Researcher: A binder here faces a largely helical surface where charged and nonpolar side chains sit close together. How do you cover such a site, when burying a charge without a partner is costly? The target is a bacterial DUF86 domain-containing protein, and the binder is a nanobody.

Target: MRKDDLVRLRHMLDAAREAIGFVQCKRREDLDRDRLLVLGLVKAVEIIGEAAYQTSEEMRRQVPEIPWEDIIGMRHRLVHAYFDINLDILWNTIQEDLPPLVSTLERVLRKEQDH

Starting nanobody: QVQLQESGGGLVQPGGSLRLSCAASGFEVYYYEMSWVRQAPGKGLEVVSDISPGSGSTYYADSVRGRFTISRDNAKNTLYLQMNSLKPEDTAVYYCAKISNTEMAPRRVYRGPGTQVTVSS

Here is the predicted structure of the unmutated complex.
């Protein structure tokens, strides 16, 4: 396991946890009136995508349950849609994609500590 | 966390009616495509009815059109299936499903544990 890859996985985990925390006790319609929240969520998702992009091909093959191509593509789509972000998809991504991603990252990082 | 809980199933005579309910939590039903899916004994899954997000266009399988009505109550966050003129071939486990579009899963489906409907004399 490369040391750089473990740093990338930690960055993904930390940013995912932050995004989940930002929406704690929030509703979808809060995104319509809270631009700071939206920008915070977008930034967290960009960090996740950048760290995934920088993760080695070998590491990606070792954890195929992470949807690497979708995560990396997510960053690209956000850059192109900066002023026209689909808030429904952003909200759904935080609520539905990030919790299982966190669980997988926690499991992988635990196993590497044990080795 | 997305949770779906179906209720309202049971034993009913042919020609009878039942109303199924699906209590949803962890999301607001207004924003999502919602569906009723059934599985008869020894058969595959069949989409019975579907309602689009928002004001909600509806779809019905040919086998139930004119007899079943999908609806939702956004204030109660609950999906319904009103089933009238029930036939023995409607006997199945009925599942409530949520469908959503995300960056990592363009069509993610969540399904409840189901409720049994049995139509027999």
């Amino acid at each position: 396991m490369r040391k750089d890859d473990l740093v990338r996985l930690r960055h993904m985990l930390d940013a995912a946890r932050e995004a989940i925390g930002f929406v704690q006790c929030k509703r979808r319609e809060d995104l319509d009136r809270d631009r700071l929240l939206v920008l915070g969520l977008v930034k967290a998702v960009e960090i996740i995508g950048e760290a995934a992009y920088q993760t080695s091909e070998e590491m990606r093959r070792q954890v195929p349950e992470i949807p690497w191509e979708d995560i990396i593509g997510m960053r690209h789509r956000l850059v192109h849609a900066y002023f026209d972000i689909n808030l429904d998809i952003l909200w759904n991504t935080i609520q539905e994609d990030l919790p299982p991603l966190v669980s997988t990252l926690e499991r992988v990082l635990r196993k590497e500590q044990d080795h | 966390q997305v949770q779906l809980q179906e209720s309202g199933g049971g034993l009913v005579q042919p020609g009878g009616s039942l109303r199924l309910s699906c209590a949803a939590s962890g999301f607001e039903v207004y924003y999502y495509e919602m569906s009723w899916v059934r599985q008869a004994p020894g058969k595959g899954l069949e989409v019975v009815s579907d309602i689009s997000p928002g004001s909600g266009s509806t779809y019905y399988a040919d086998s139930v059109r004119g007899r079943f009505t999908i609806s939702r109550d956004n204030a109660k966050n609950t999906l319904y299936l009103q089933m009238n003129s029930l036939k023995p071939e409607d006997t199945a486990v009925y599942y409530c499903a949520k469908i959503s579009n995300t960056e990592m899963a363009p069509r993610r489906v969540y399904r409840g544990p189901g409720t049994q409907v049995t139509v027999s004399s």

Modeller: We can compare variants round by round with the baseline, the best design so far. All structures and binding outcomes here come from computation, not measurement. Changes are always in the binder, and numbering runs sequentially along each chain, without an antibody scheme.

Researcher: Take N101->E, in CDR3. Where does it land relative to the start?

Modeller: The start has no reliable pose, so N101's contacts are unknown. The variant is predicted to land above it and becomes the baseline. E101 rests against target I89, and its backbone hydrogen-bonds to target N92. No salt bridge appears, so the benefit may come from the longer side chain's packing.

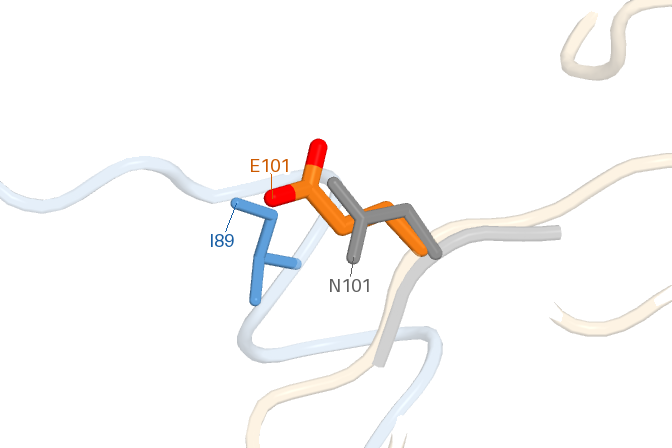
N101->E beside target I89, with the old side chain gray, the new one orange and target residues blue. Only one of the repeated predictions is pictured each time, with dashes for its possible hydrogen bonds; the text counts only contacts that most of the models share.

Researcher: E101->Y alters that residue, together with M104->Y. M104 lies against target P67, I71, M74 and D97, with a backbone hydrogen bond to D97. Is this variant a stronger binder?

Modeller: No, it is predicted to be far weaker, with no dependable pose. The rings may not fit where flexible chains do, but neither change can be singled out.

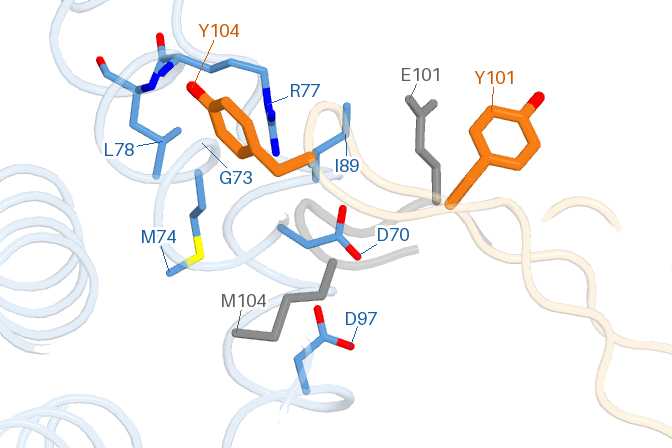
E101->Y and M104->Y overlaid on the baseline pose, near target D70, M74, I89 and D97.

Researcher: E103 contacts target M74, I89 and T93, forms a salt bridge with R77, and hydrogen-bonds through its backbone to R77 and T93. Would E103->D be worth keeping?

Modeller: No, predicted binding declines, and the placement becomes uncertain. Aspartate keeps the charge but is a carbon shorter, so it probably offers this patch less nonpolar surface.

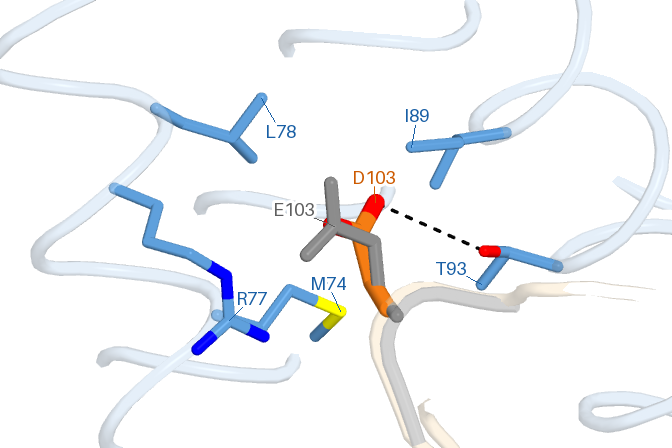
E103->D among target M74, R77, I89 and T93.

Researcher: In CDR1, Y31 leans on target R28. What does Y31->E do to binding?

Modeller: It weakens predicted binding and leaves no trustworthy pose. An acid near arginine sounds attractive, but it apparently cannot replace the ring's broad contact.

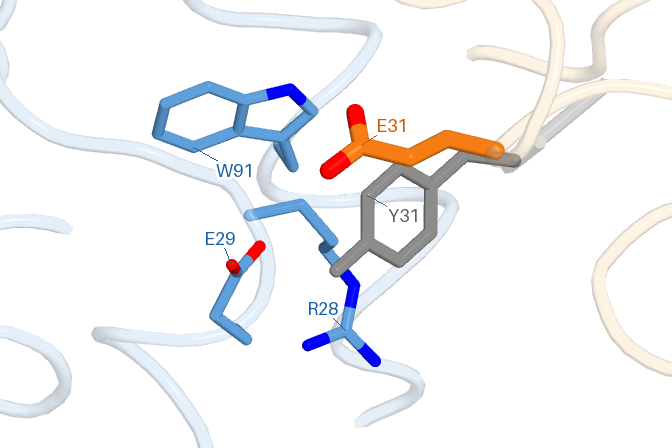
Y31->E near target R28, E29 and W91.

Researcher: E103->P replaces the glutamate bridging to target R77, while Y110->K replaces a CDR3 tyrosine that touches and hydrogen-bonds to target E96. Better, worse or tie?

Modeller: A predicted tie, so the baseline stays. P103 still meets target M74, I89 and T93 but loses the polar bonds, and K110 has no lasting contact. Binder Y31 gains contact with target E29, and binder R108 pairs with target E96, while T102 and M104 lose their packing against target T93 and M74, respectively. Gains and losses may cancel.

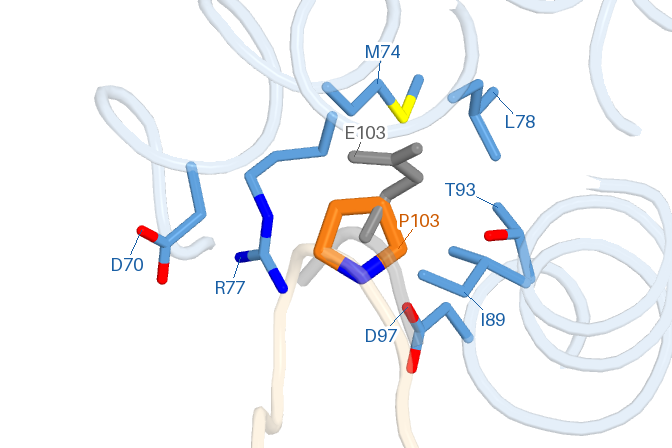
E103->P among target M74, R77, I89 and T93.

Researcher: Now T102->H with M104->Y. T102 sits among target N92, T93, E96 and D97, hydrogen-bonding to D97, and M104 covers the patch around target I71 and M74. Where does this pair land?

Modeller: Far below the baseline in the prediction, without a credible pose. Crowding is plausible at either position. Both variants containing Y104 fare badly, though neither isolates it.

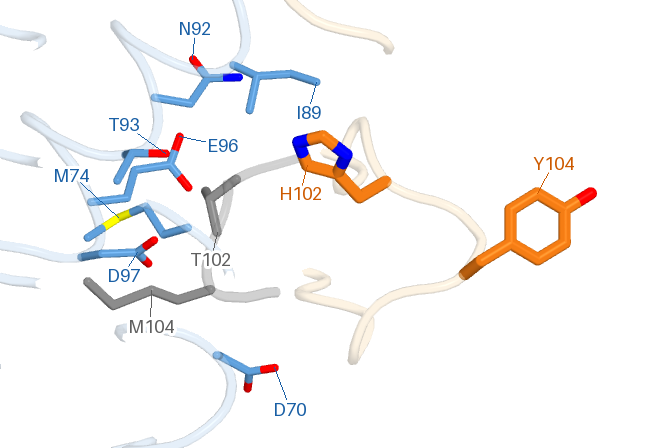
T102->H and M104->Y overlaid on the baseline pose, near target M74, N92, T93 and D97.

Researcher: Y110->L, on its own, removes the tyrosine bonded to target E96. Does it bind more strongly?

Modeller: No, predicted binding is about equivalent, and Y110 stays. L110 makes no persistent contact, but binder R108 gains a salt bridge to target E96, which may compensate.

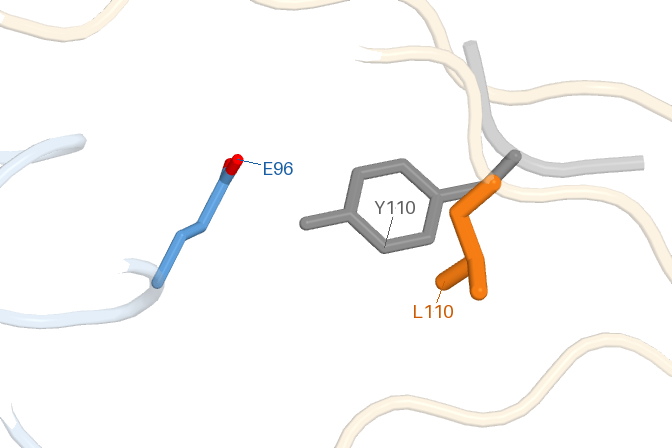
Y110->L beside target E96.

Researcher: M104->E swaps out the methionine lying against target P67, I71, M74 and D97. Would that be worth adopting?

Modeller: No, predicted binding falls sharply, and no pose is convincing. This change stands alone, so position 104 matters. A carboxylate probably suffers both from the nonpolar surroundings and from repulsion by target D97.

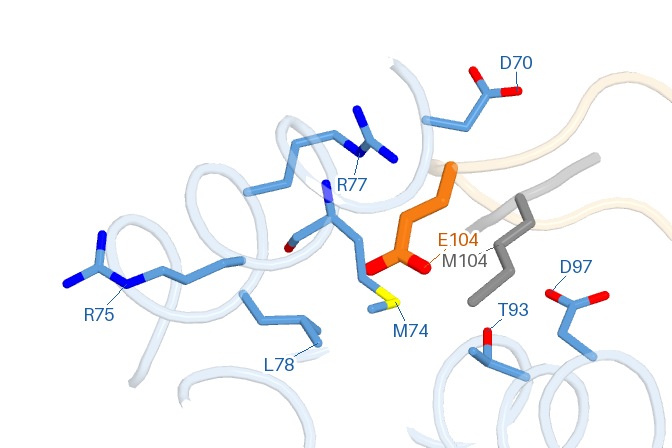
M104->E overlaid on the baseline pose, near target D70, M74 and D97.

Researcher: Back to E103, with its salt bridge to target R77 and its contacts with M74, I89 and T93. What does E103->L do?

Modeller: It greatly strengthens predicted binding and joins the baseline. L103 keeps that packing and the backbone bonds to target R77 and T93, without the salt bridge. Binder M104 gains contact with target D70 and loses its backbone bond to D97. Leucine likely fills the site without the cost of stripping water from a charge, a cost that a salt bridge need not repay.

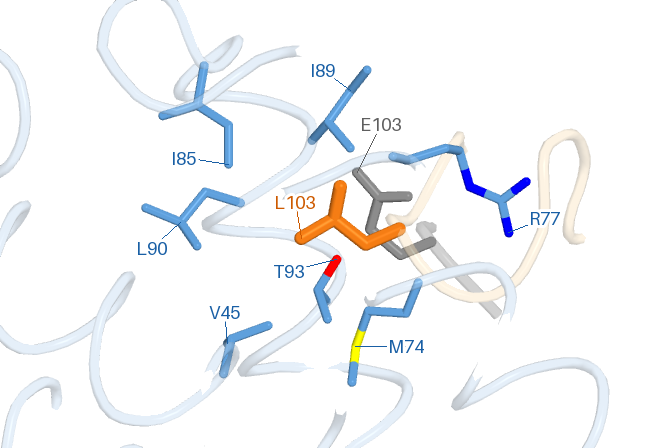
E103->L among target V45, M74, R77, I89 and T93.

Researcher: L103->F enlarges that leucine, and Y110->R replaces the tyrosine on target E96. How would you tag the pair: better, worse or tie?

Modeller: Worse, as modelled. F103 keeps leucine's contacts and also reaches target L78, I85 and L90, while R110 finds no stable partner. More contact need not mean a better fit. The ring may be too bulky, but the arginine could also contribute.

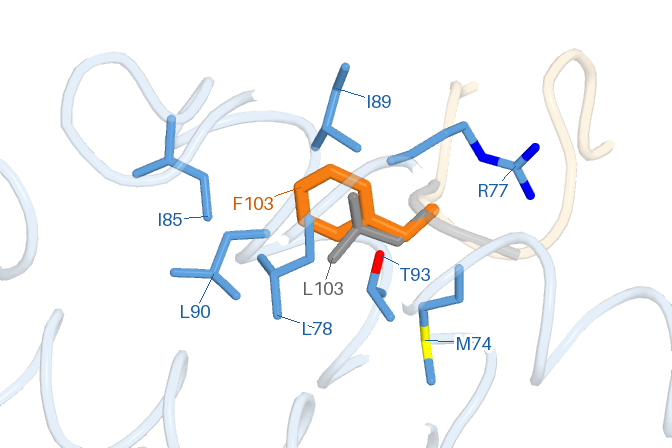
L103->F among target M74, L78, I85, I89 and L90.

Researcher: G54, in CDR2, has no consistent contact with the target. Where does G54->H land?

Modeller: Above the baseline in predicted binding, so it is carried forward. H54 hydrogen-bonds to target D88, although binder Y31 loses a hydrogen bond to target E29. The gain probably comes from reaching an acid that glycine cannot.

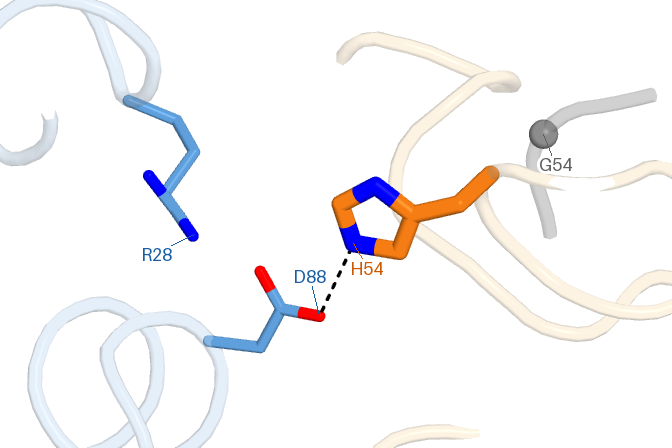
G54->H near target R28 and D88.

Researcher: Y31 now rests on target R28 and E29. Is the Y31->Q variant stronger?

Modeller: No, it is expected to be weaker. Q31 retains only the contact with target R28. Binder Y30 gains a hydrogen bond to target E29, but binder E28 loses its salt bridge to target R27. Together with the glutamate result, this suggests the ring helps seat CDR1.

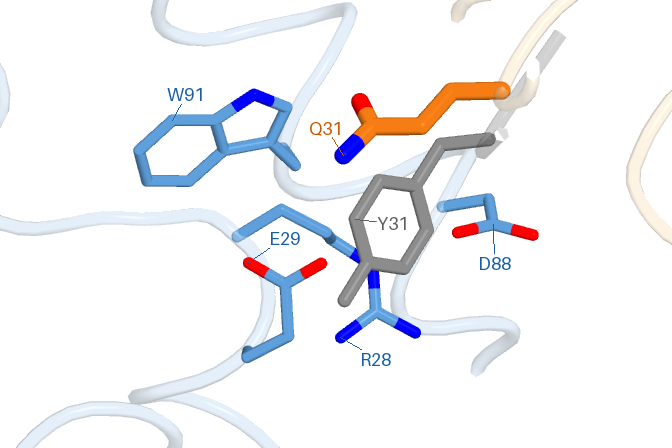
Y31->Q near target R28, E29, D88 and W91.

Researcher: Consider E28->W with L103->I. Binder E28 pairs with target R27, while L103 touches target M74, I85, I89 and T93. Are these worth keeping?

Modeller: No, computed binding declines. W28 only grazes target R27 and E29. I103 keeps its backbone bonds but loses target I85 and I89, while binder R108 gains a hydrogen bond to the backbone of target E96. The lost charge pair, isoleucine's different branching, or both could be responsible.

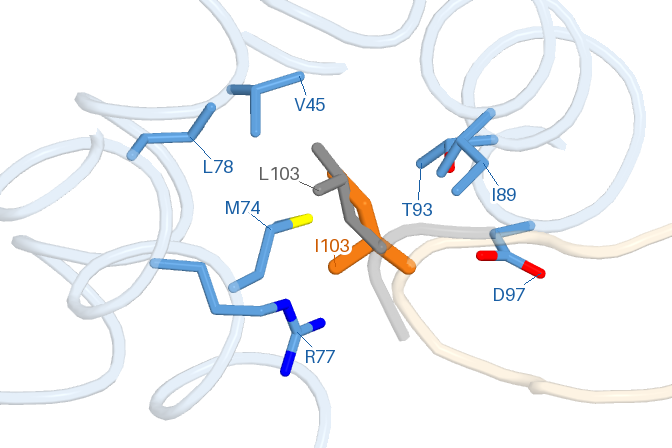
L103->I among target M74, R77, I89 and T93.

Researcher: S100, in CDR3, hydrogen-bonds to target E96. What is the effect of S100->H?

Modeller: It greatly weakens predicted binding. H100 still bonds to target E96, but its surroundings shift. Binder E28, Y32 and H54 lose their bonds to target R27, N92 and D88, respectively, while binder Y30, Y32 and P53 pick up contacts with target E29, E96 and D88. The larger side chain seems to disturb how the other loops sit.

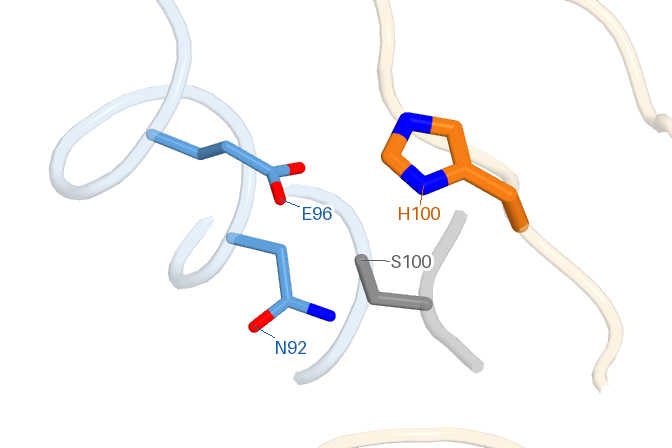
S100->H beside target N92 and E96.

Researcher: R108, also in CDR3, forms a salt bridge with target D97. Is R108->H better, worse or a tie?

Modeller: Worse, by prediction. H108 merely brushes target E96. Being shorter and mostly uncharged, histidine is probably a poor partner for these acids.

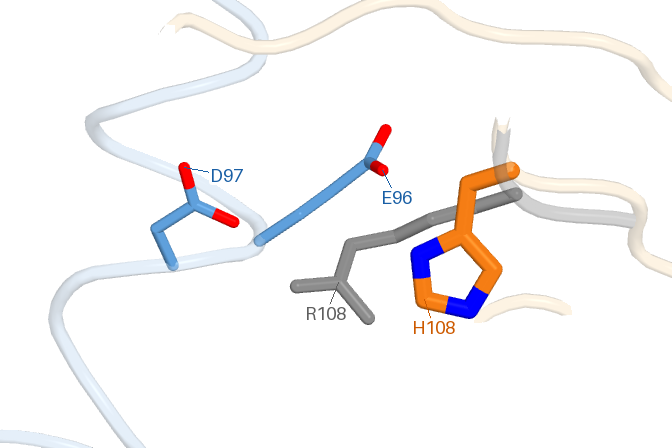
R108->H beside target E96 and D97.

Researcher: Y32->S comes with A105->V. Y32, in CDR1, touches and hydrogen-bonds to target N92, and A105, in CDR3, just skims target D97. Where does this variant stand?

Modeller: It is predicted above the baseline, and both changes are kept. S32 has no regular contact, and V105 still hardly reaches target D97. Binder S100 gains a hydrogen bond to target N92, and binder E28 bonds to the backbone of target R28. The changed residues' own contacts don't explain the gain. The loops may settle better, but neither change can take the credit alone.

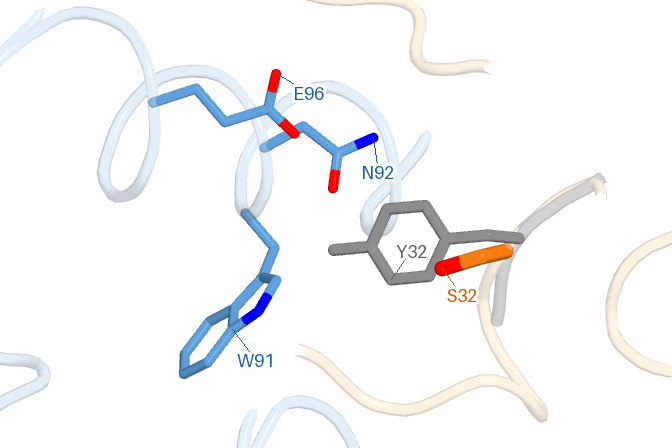
Y32->S near target W91, N92 and E96.

Researcher: What about T102->W with L103->H? T102 nestles among target N92, T93, E96 and D97, and L103 against target M74, I89 and T93. Is that a stronger binder?

Modeller: No, it is modelled as far weaker, with no reliable placement. Tryptophan may overfill threonine's space, and histidine may be too polar for leucine's, but their effects cannot be separated.

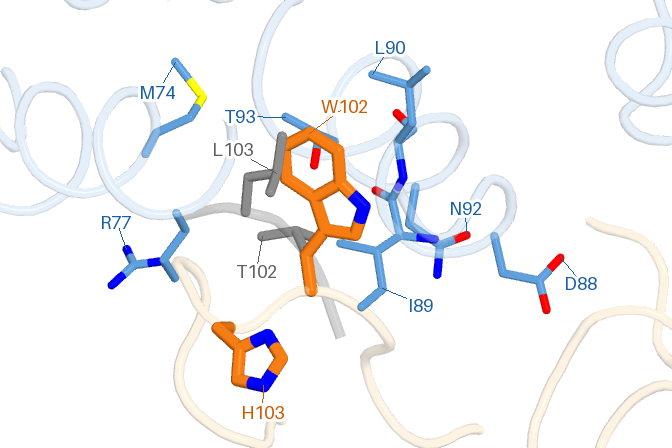
T102->W and L103->H overlaid on the baseline pose, near target M74, I89, N92 and T93.

Researcher: R108 now bridges to both target E96 and D97. Would R108->L be worth adopting?

Modeller: No, expected binding drops. L108 makes only glancing contact with target E96, though binder M104 regains its backbone bond to target D97. As with histidine, losing a long, positively charged side chain is the likely cost.

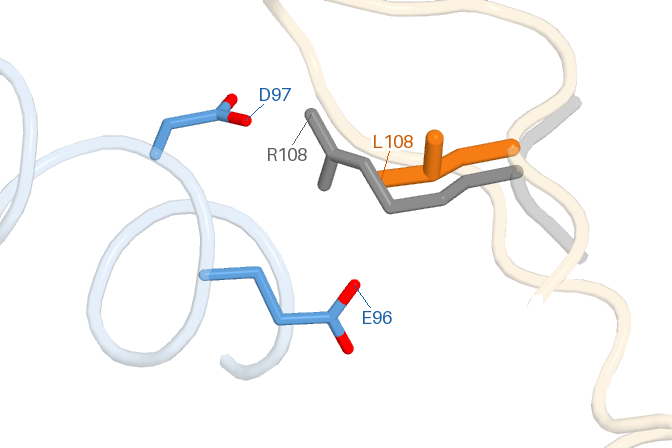
R108->L beside target E96 and D97.

Researcher: S100 hydrogen-bonds to target N92 and E96 in this baseline. What does S100->Y do to binding?

Modeller: It sharply weakens predicted binding. Y100 lies against target E96 and bonds to D97 instead. Binder P53 gains contact with target D88, but binder E28 loses its bonds to target R27 and R28, and binder Y31 leaves target E29. Again, a ring here appears to displace CDR1.

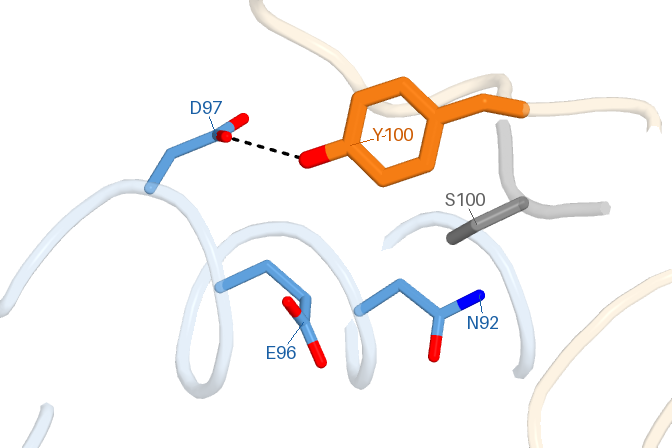
S100->Y near target N92, E96 and D97.

Researcher: Which design ranks best overall?

Modeller: The one carrying Y32->S, G54->H, N101->E, E103->L and A105->V. It is predicted to bind far better than the start, with a confidently modelled interface.

Its sequence: QVQLQESGGGLVQPGGSLRLSCAASGFEVYYSEMSWVRQAPGKGLEVVSDISPHSGSTYYADSVRGRFTISRDNAKNTLYLQMNSLKPEDTAVYYCAKISETLMVPRRVYRGPGTQVTVSS

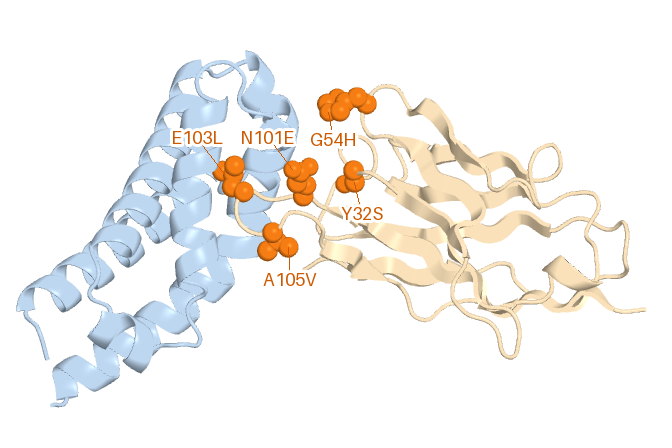
The whole final complex, with the target pale blue, the binder pale orange and side chains that differ from the start as orange spheres.

Researcher: So what does this target want from a binder?

Modeller: The predictions favor a CDR3 with a nonpolar center: leucine at 103 against target M74, I89 and T93, and methionine at 104 against target P67, I71 and M74. Beside them, they favor small hydroxyl side chains, with S100 bonding to target N92 and E96 and T102 to target D97, while E101 rests on target I89.

Around that center, they favor complementary polar groups. Binder R108 pairs with target E96 and D97, binder K98 with target E96, binder H54 with target D88, and binder E28 with target R27. Tyrosine suits position 31, against target R28 and E29, whereas Y110 appears replaceable.

They argue against rings at 100, acids at 103 or 104, and giving up Y31 or R108. Rings at 101 through 104 also look unfavorable, though that evidence comes only from paired changes.